# Designing a minibinder for a halobacterial acyl-CoA thioesterase

The target was an acyl-CoA thioesterase from Halobacteria.

Target sequence: MSDYSFTHDVEVRYHDLDPMGHVNNAVYASYFEQARIAYFEEVLDVPVDEIESVLANLEIDFRRPVEMDHDVTVALRVPELGETSIPMEYEVRADGAVAATGETVQVAVDGETKSSRPIPDSWREQIRTFEGL

Starting binder: DDDDDDDDDDFDYVRVRVQYNYFDDDDFDYGGEAVAEVTAKGMSERERTRAVEELIELLTEALRARQ

In silico complex, binder last:
């Protein structure tokens, strides 16, 4: 498997926290989403409003709590590509330590028919180049 | 076979798996996982993201109740 070459800084906001001062578990999905949007924009040169894909799977493993004063980064990689699916792997790091790991699967869709479609050739080429696939 | 539509069903659902592997052996040895899925046919990316957030909360509560 490749090392992580893409990271994205996220800011912990006050409304992200539960009463104990820890990032609410559901908020980690938004951290994954922020990193995913950044990946599409920075690696694929695809603006967020042109990402025609849908989330089909999410897995998350909580390892350590994240707190307001942590410096939080999300590492993201694409370990392989399907015909229509883009699996993504994540590490949420708090002050450099792994706080959570995760996986999502995005399925490319046709914006008109709403059916799954093959991953656009340009996305496939750029992901393969960036990830060394 | 009879159900070519079944090949499209992979994204007709959103599945969420949550697990804990907390490093705290002094008091308790935390572990566990829970999985849920919901029908998502016709749902947008935004609707699926909201569903995922709700599932994470429900699965978290389920795992906590088992502790």
């Amino acid at each position: 498997m490749s090392d992580y070459s893409f990271t994205h800084d996220v800011e912990v906001r006050y409304h992200d926290l539960d009463p104990m001062g820890h990032v609410n578990n559901a908020v980690y999905a938004s951290y994954f989403e922020q990193a995913r949007i950044a990946y599409f924009e920075e690696v694929l040169d695809v603006p967020v409003d042109e990402i025609e894909s849908v989330l089909a799977n999410l897995e998350i493993d909580f390892r350590r709590p994240v707190e307001m004063d942590h410096d939080v980064t999300v590492a993201l990689r694409v370990p392989e590509l399907g015909e229509t699916s883009i699996p993504m792997e994540y590490e949420v790091r708090a002050d450099g330590a792994v706080a959570a790991t995760g996986e999502t699967v995005q399925v490319a869709v046709d914006g008109e028919t709403k059916s799954s479609r093959p991953i656009p050739d340009s996305w496939r080429e750029q992901i393969r180049t960036f990830e060394g696939l | 076979d009879d159900d070519d539509d079944d090949d499209d069903d992979d994204f007709d659902y959103v599945r969420v798996r949550v697990q804990y592997n907390y490093f705290d052996d002094d008091d308790f040895d935390y572990g566990g996982e829970a999985v849920a899925e919901v029908t998502a046919k016709g749902m947008s990316e935004r609707e699926r993201t909201r569903a995922v957030e709700e599932l994470i909360e429900l699965l978290t509560e389920a795992l906590r109740a088992r502790q």

All structures and binding effects here are computed estimates, still to be confirmed by experiment.

## Design 1

We began with the binder carrying valine 16 to tyrosine, glutamine 19 to isoleucine, arginine 48 to tyrosine and glutamate 53 to glutamine. In predicted binding, it fell far below the reference, meaning the best design so far, here the starting binder.

No reliable pose emerged. The binder's Gln19 had paired its strand backbone with target Ile60 and Phe62, and its helical Arg48 had rested against target Val54 and Leu55. Val16 and Glu53 had only grazed the target. No single substitution could be blamed.

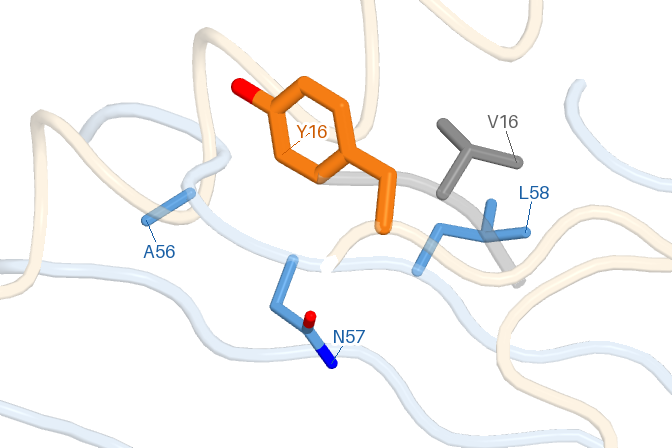
Valine 16 to tyrosine, overlaid on the earlier pose near target Ala56, Asn57 and Leu58, with the old side chain gray, the new one orange and target residues blue. These views use one predicted model apiece and draw its polar contacts as dashes; a bond that most other predictions lack is treated as absent in the text.

## Design 2

Arginine 48 to histidine: predicted binding deteriorated sharply against the reference.

Besides lying against target Val54 and Leu55, the arginine had hydrogen-bonded to the Leu55 backbone. With histidine, the binder could not be placed with confidence. A short ring probably could not replace a long, flexible chain ending in hydrogen-bond donors.

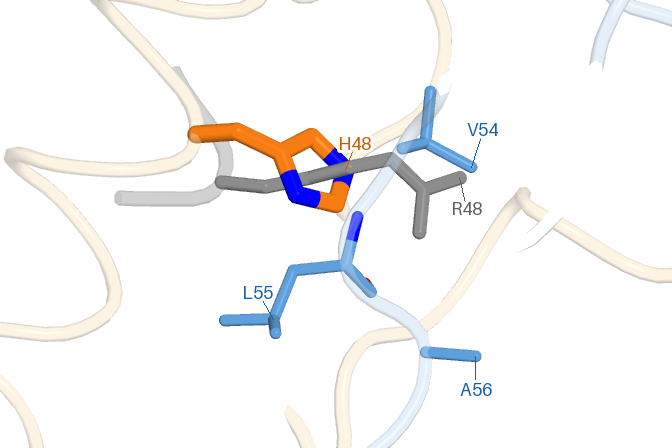
Arginine 48 to histidine, beside target Val54, Leu55 and Ala56.

## Design 3

For phenylalanine 11 to alanine, the computed effect on binding was essentially neutral, and the reference stayed.

From a binder loop, the ring had covered target Val54, Val107, Ser115 and Ser116. Alanine only brushed that patch, so this large hydrophobic contact was apparently dispensable.

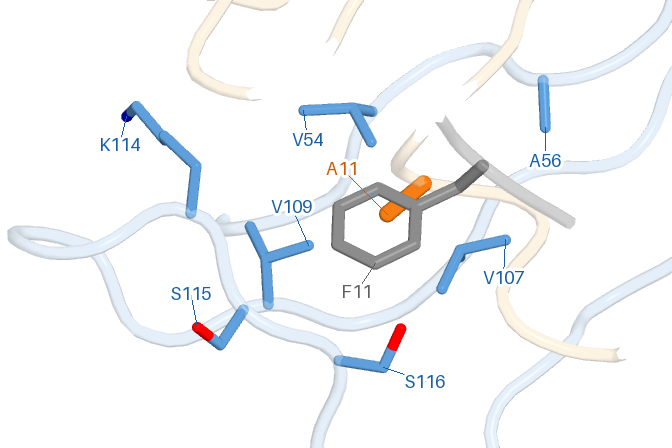
Phenylalanine 11 to alanine, near target Val54, Val107, Ser115 and Ser116.

## Design 4

After tyrosine 22 to isoleucine, arginine 48 to leucine, glutamate 57 to lysine and threonine 60 to alanine, the binder was predicted to hold the target far more loosely than the reference did.

Its placement became uncertain. The binder's loop residue Tyr22 had leaned on target Phe62 and Arg63, while in its helix Glu57 had met target Ala26 and Thr60 had hydrogen-bonded to target Asn25. Leucine at 48 had no side-chain donor for the target backbone, though any of these changes could have contributed.

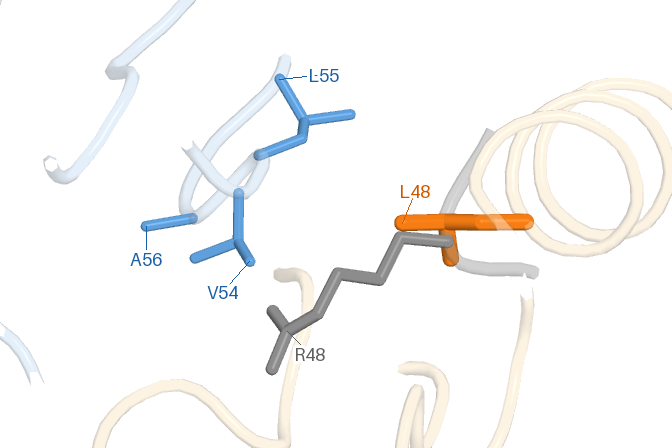
Arginine 48 to leucine, beside target Val54, Leu55 and Ala56.

## Design 5

Next came phenylalanine 11 to tyrosine, arginine 15 to methionine, phenylalanine 23 to alanine and arginine 48 to lysine, which together greatly underperformed the reference in predicted binding.

No convincing complex was found. Methionine could not reproduce the salt bridge from binder Arg15 to target Glu59, whereas the binder's Phe23 had scarcely reached target Arg63. Lysine preserved the charge at 48, but the accompanying changes obscured its effect.

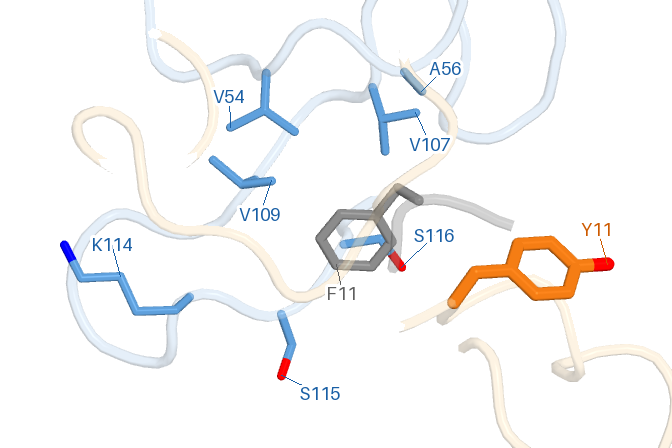
Phenylalanine 11 to tyrosine, overlaid on the earlier pose near target Val54, Val107 and Ser116.

## Design 6

Glutamate 45 to tyrosine: modelled binding declined relative to the reference.

This helical glutamate had formed a salt bridge with target Arg36, touched Val54, and hydrogen-bonded to Gln106 and the Leu55 backbone. Tyrosine instead hydrogen-bonded to target Glu33 and Arg36, and the binder's Arg48 lost its packing against target Leu55. Removing a negative charge near target Glu33 seemingly did not repay the loss of that network.

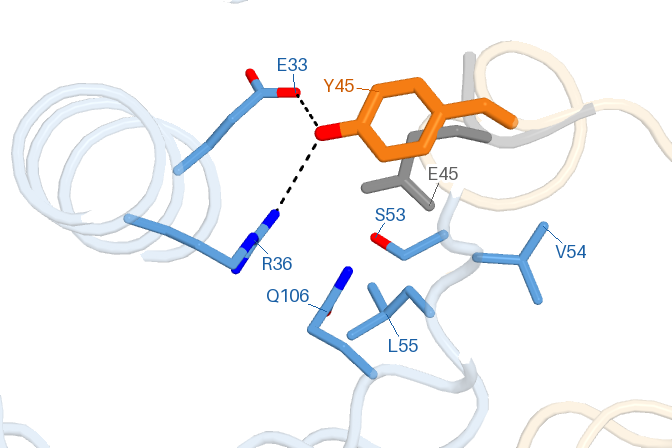
Glutamate 45 to tyrosine, among target Glu33, Arg36, Leu55 and Gln106.

## Design 7

For arginine 17 to lysine, arginine 48 to valine, valine 52 to isoleucine and glutamate 53 to lysine, the prediction was strongly unfavorable beside the reference.

The model gave no trustworthy pose. The binder's Arg17 had paired with the backbone of target Leu58 and Ile60 and formed a salt bridge with Glu59. Its helical Val52 had nestled against target Leu55 and Leu58. Those substitutions were conservative, so losing Arg48 was a plausible, unproven cause.

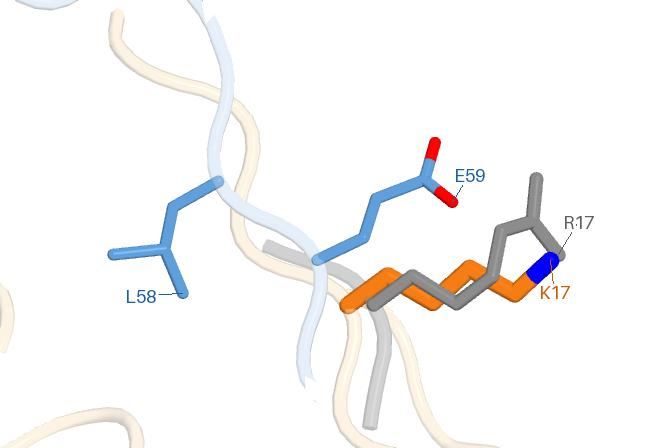
Arginine 17 to lysine, beside target Leu58 and Glu59.

## Design 8

After tyrosine 20 to methionine, the binder was expected to hold the target more tightly than the reference did, and it became the new reference.

On the binder's strand, tyrosine had hydrogen-bonded to target Asn25 and pressed against Phe62. Methionine only skimmed these and target Asp61, and neighboring binder residues also shed contacts. The contacts did not explain the gain, though a flexible side chain may have fitted more easily.

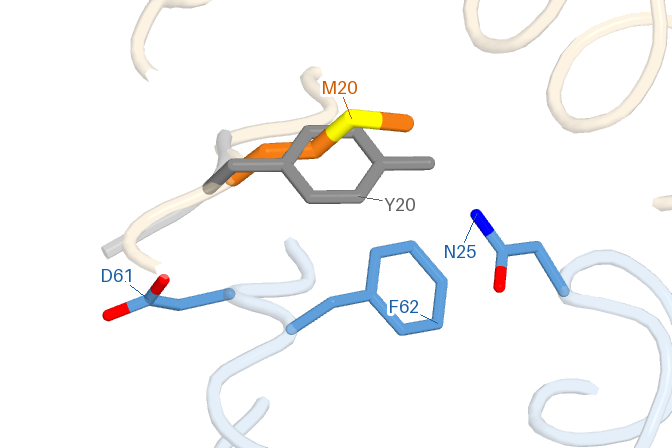
Tyrosine 20 to methionine, near target Asn25, Asp61 and Phe62.

## Design 9

Here the binder carried aspartate 3 to tyrosine, aspartate 6 to isoleucine, phenylalanine 11 to proline and glutamine 19 to arginine. It outperformed the reference in predicted binding, and all four substitutions were carried forward with Met20.

The binder's loop residue Asp3 had sat near target Glu83, so tyrosine may have relieved repulsion, although neither Tyr3 nor Ile6 made a lasting contact. Proline kept a smaller footprint on target Val107 and Ser116. Arginine preserved the backbone pairing with target Ile60 and Phe62. The credit belonged to the set.

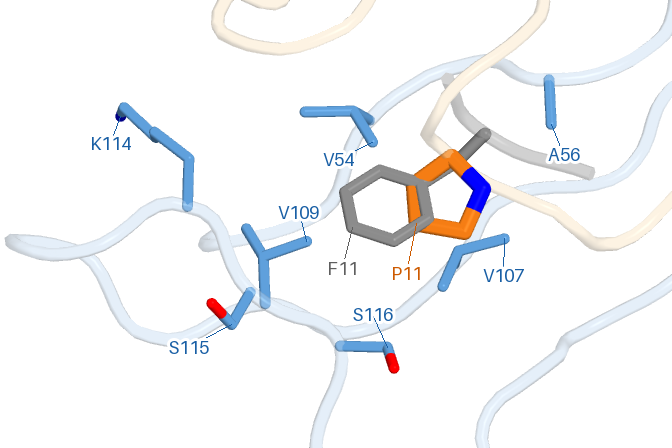
Phenylalanine 11 to proline, near target Val54, Val107 and Ser116.

## Design 10

Valine 16 to leucine: computed binding dropped steeply from the new reference.

Valine had only just reached target Leu58. Leucine made no stable contact, and the binder shifted, its Glu45 losing packing against target Leu55. Valine's small, beta-branched side chain suits a strand and may have helped keep this one seated.

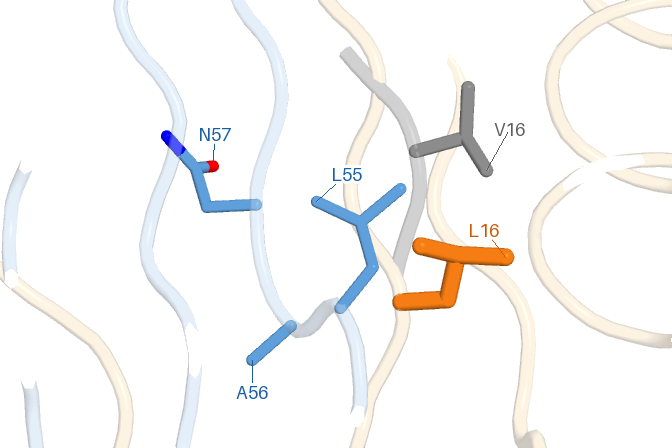
Valine 16 to leucine, with the old binder overlaid on the new pose near target Leu55, Ala56 and Asn57.

## Design 11

For glutamate 45 to aspartate, the predicted effect was heavily unfavorable compared with the reference.

The pose moved, and this position lost its links to target Arg36, Val54, Leu55 and Gln106. Aspartate has the same charge but is a methylene shorter, which probably made those partners harder to reach.

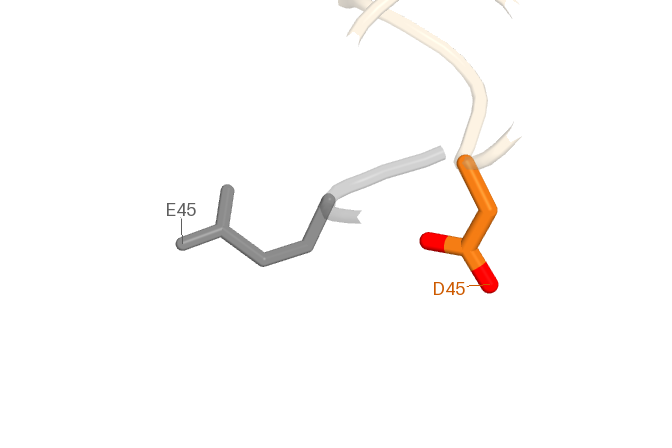
Glutamate 45 to aspartate, with the old binder overlaid on the new pose and no target residue near enough to draw.

## Design 12

After arginine 15 to glutamate, arginine 17 to tyrosine, aspartate 24 to serine and arginine 48 to lysine, the modelled hold on the target was much looser than the reference's.

The strand pairing survived, but binder position 17 lost its salt bridge to target Glu59, and Glu15 added negative charge to the strand facing that acid. Lysine still hydrogen-bonded to the backbone of target Leu55 but lost Val54. Binder position 24 stayed clear of the target. Poorer charge matching and packing may both have mattered.

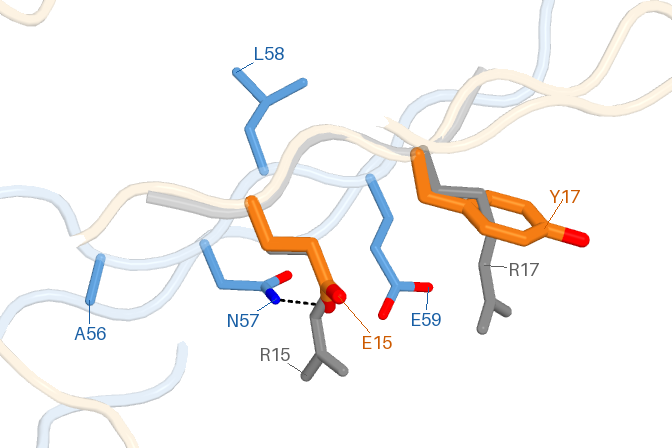
Arginine 17 to tyrosine and arginine 15 to glutamate, along target Ala56, Asn57, Leu58 and Glu59.

## Design 13

We then had tyrosine 13 to arginine, valine 16 to isoleucine, glutamate 45 to aspartate and glutamate 53 to aspartate, a combination that underperformed the reference in predicted binding.

This time the binder's Asp45 reached target Arg36, Gln106 and the Leu55 backbone, though it lay near the like-charged Glu33. Its Asp53 gained hydrogen bonds to the backbone of target Tyr28, Ala29 and Ser30, while Arg13 and Ile16 touched the target only lightly. The loss was milder than with Asp45 alone, suggesting that the other changes partly compensated.

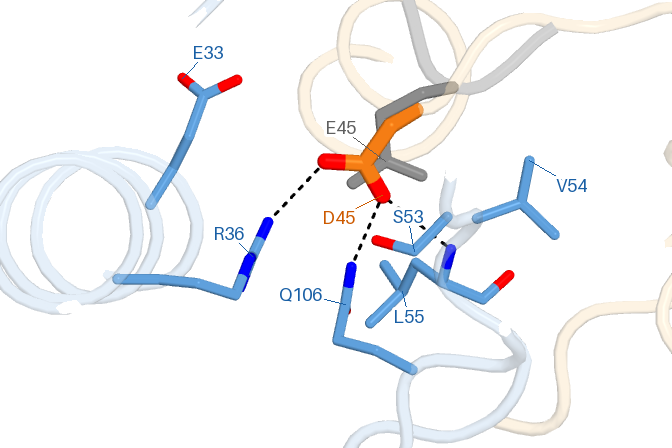
Glutamate 45 to aspartate, among target Glu33, Arg36, Leu55 and Gln106.

## Design 14

Aspartate 8 to glutamate, valine 14 to glutamate, phenylalanine 23 to glutamine and valine 52 to serine: predicted binding fell far short of the reference.

No dependable pose remained. The binder's Asp8 had touched target Asn57, and its Phe23 target Arg64. Both valines had been near target Leu55, and making them charged or polar plausibly spoiled a hydrophobic fit.

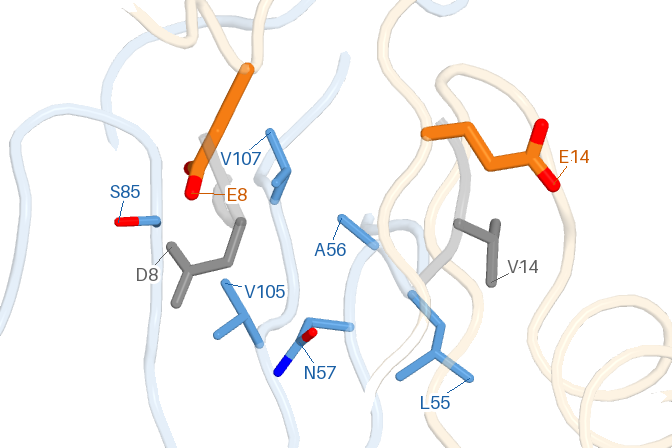
Valine 14 to glutamate and aspartate 8 to glutamate, overlaid on the earlier pose near target Leu55, Ala56 and Asn57.

## Design 15

For valine 16 to leucine, arginine 17 to lysine, glutamate 57 to serine and threonine 60 to histidine, the computed result was far less favorable than the reference.

The binder's position was unresolved. Its helix had met target Ala26 and Asn25 through Glu57 and Thr60, and both were now altered. Leu16 had already been costly alone, so this said little about the other substitutions.

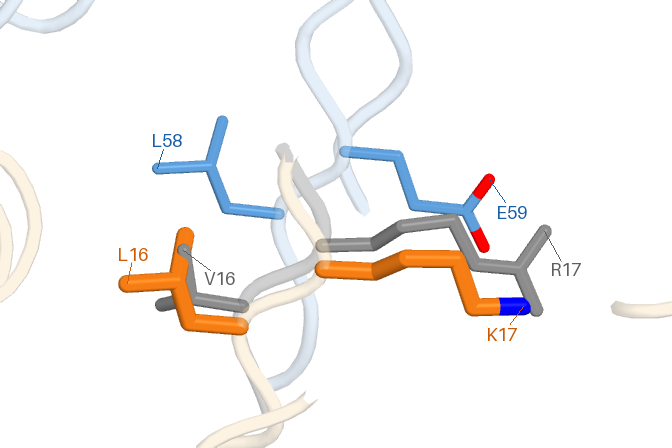
Arginine 17 to lysine and valine 16 to leucine, beside target Leu58 and Glu59.

## Design 16

After aspartate 8 to glutamate, arginine 19 to glutamine, threonine 49 to serine and threonine 60 to serine, the binder was predicted to hold on about as tightly as the reference, which was retained.

The binder's Gln19 preserved the strand pairing, and Ser60 kept the hydrogen bond to target Asn25, presumably through the hydroxyl it shares with threonine. In the helix, Ser49 gained a hydrogen bond to target Glu33, while the loop's Glu8 approached the like-charged target Glu59. These effects may have been small or offsetting.

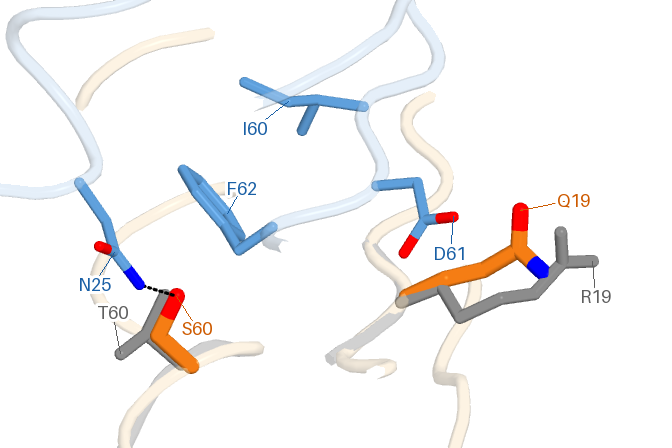
Arginine 19 to glutamine and threonine 60 to serine, near target Asn25, Ile60, Asp61 and Phe62.

## Design 17

Here the binder carried glutamate 57 to alanine, and it trailed the reference by a wide margin in predicted binding.

Glutamate had simply rested against target Ala26, yet with alanine no credible pose was found. That modest contact hardly explained the loss, so the side chain may also have supported the binder's own structure.

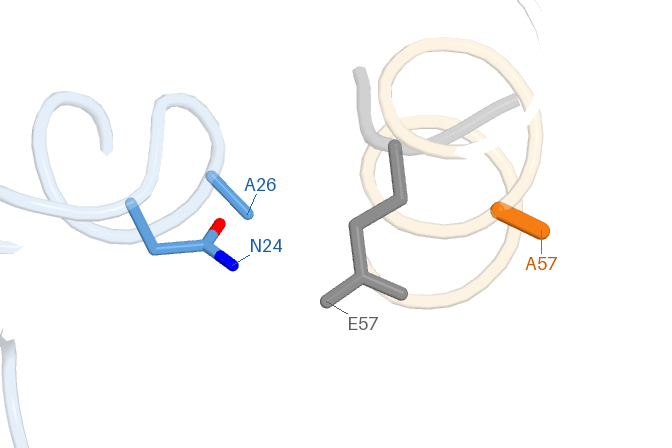
Glutamate 57 to alanine, overlaid on the earlier pose near target Asn24 and Ala26.

## Design 18

Arginine 15 to tyrosine: predicted binding held steady against the reference, which stayed in place.

Tyrosine lay against target Asn57 where arginine had hydrogen-bonded to it, and the backbone pairing with target Ala56 and Leu58 persisted. The main chain seemed to do most of the work here.

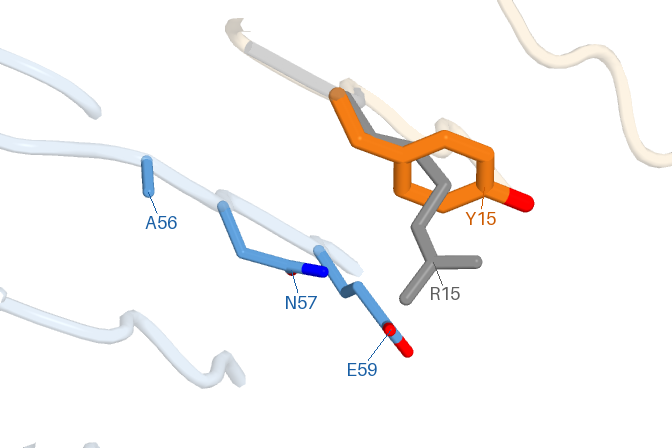
Arginine 15 to tyrosine, beside target Ala56, Asn57 and Glu59.

## The overall result

The best was design 9, which added Tyr3, Ile6, Pro11 and Arg19 to the binder's Met20. It was predicted to bind far better than the start, with a confidently modelled interface.

Final binder: DDYDDIDDDDPDYVRVRVRMNYFDDDDFDYGGEAVAEVTAKGMSERERTRAVEELIELLTEALRARQ

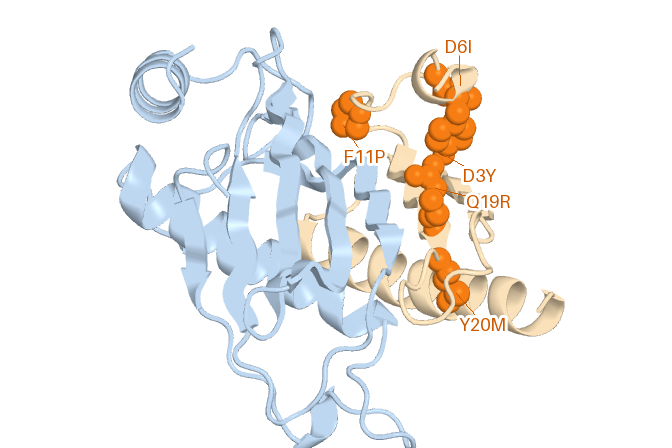
The final complex, with the target pale blue, the binder pale orange and side chains that differ from the start as orange spheres.

## What the target wanted

The predictions favored a binder strand pairing with target Ala56 through Phe62, using the backbone at positions 15, 17, 19 and 21. Position 15 accepted arginine or tyrosine, and 19 arginine or glutamine. Valine was preferred at 16 and methionine over tyrosine at 20. Arg17 complemented target Glu59, though it was never changed alone.

On the binder's helix, they favored glutamate at 45 for target Arg36 and Gln106, arginine at 48 for target Val54 and Leu55, and glutamate at 57 beside target Ala26. Less directly, they supported a small hydrophobic residue at 52 for target Leu55 and Leu58, and a hydroxyl at 60 for target Asn25. The loop needed no aromatic ring at 11.

The predictions argued against replacing the binder's Arg48, trimming Glu57, enlarging Val16, or exchanging Glu45 for a shorter acid or an aromatic ring.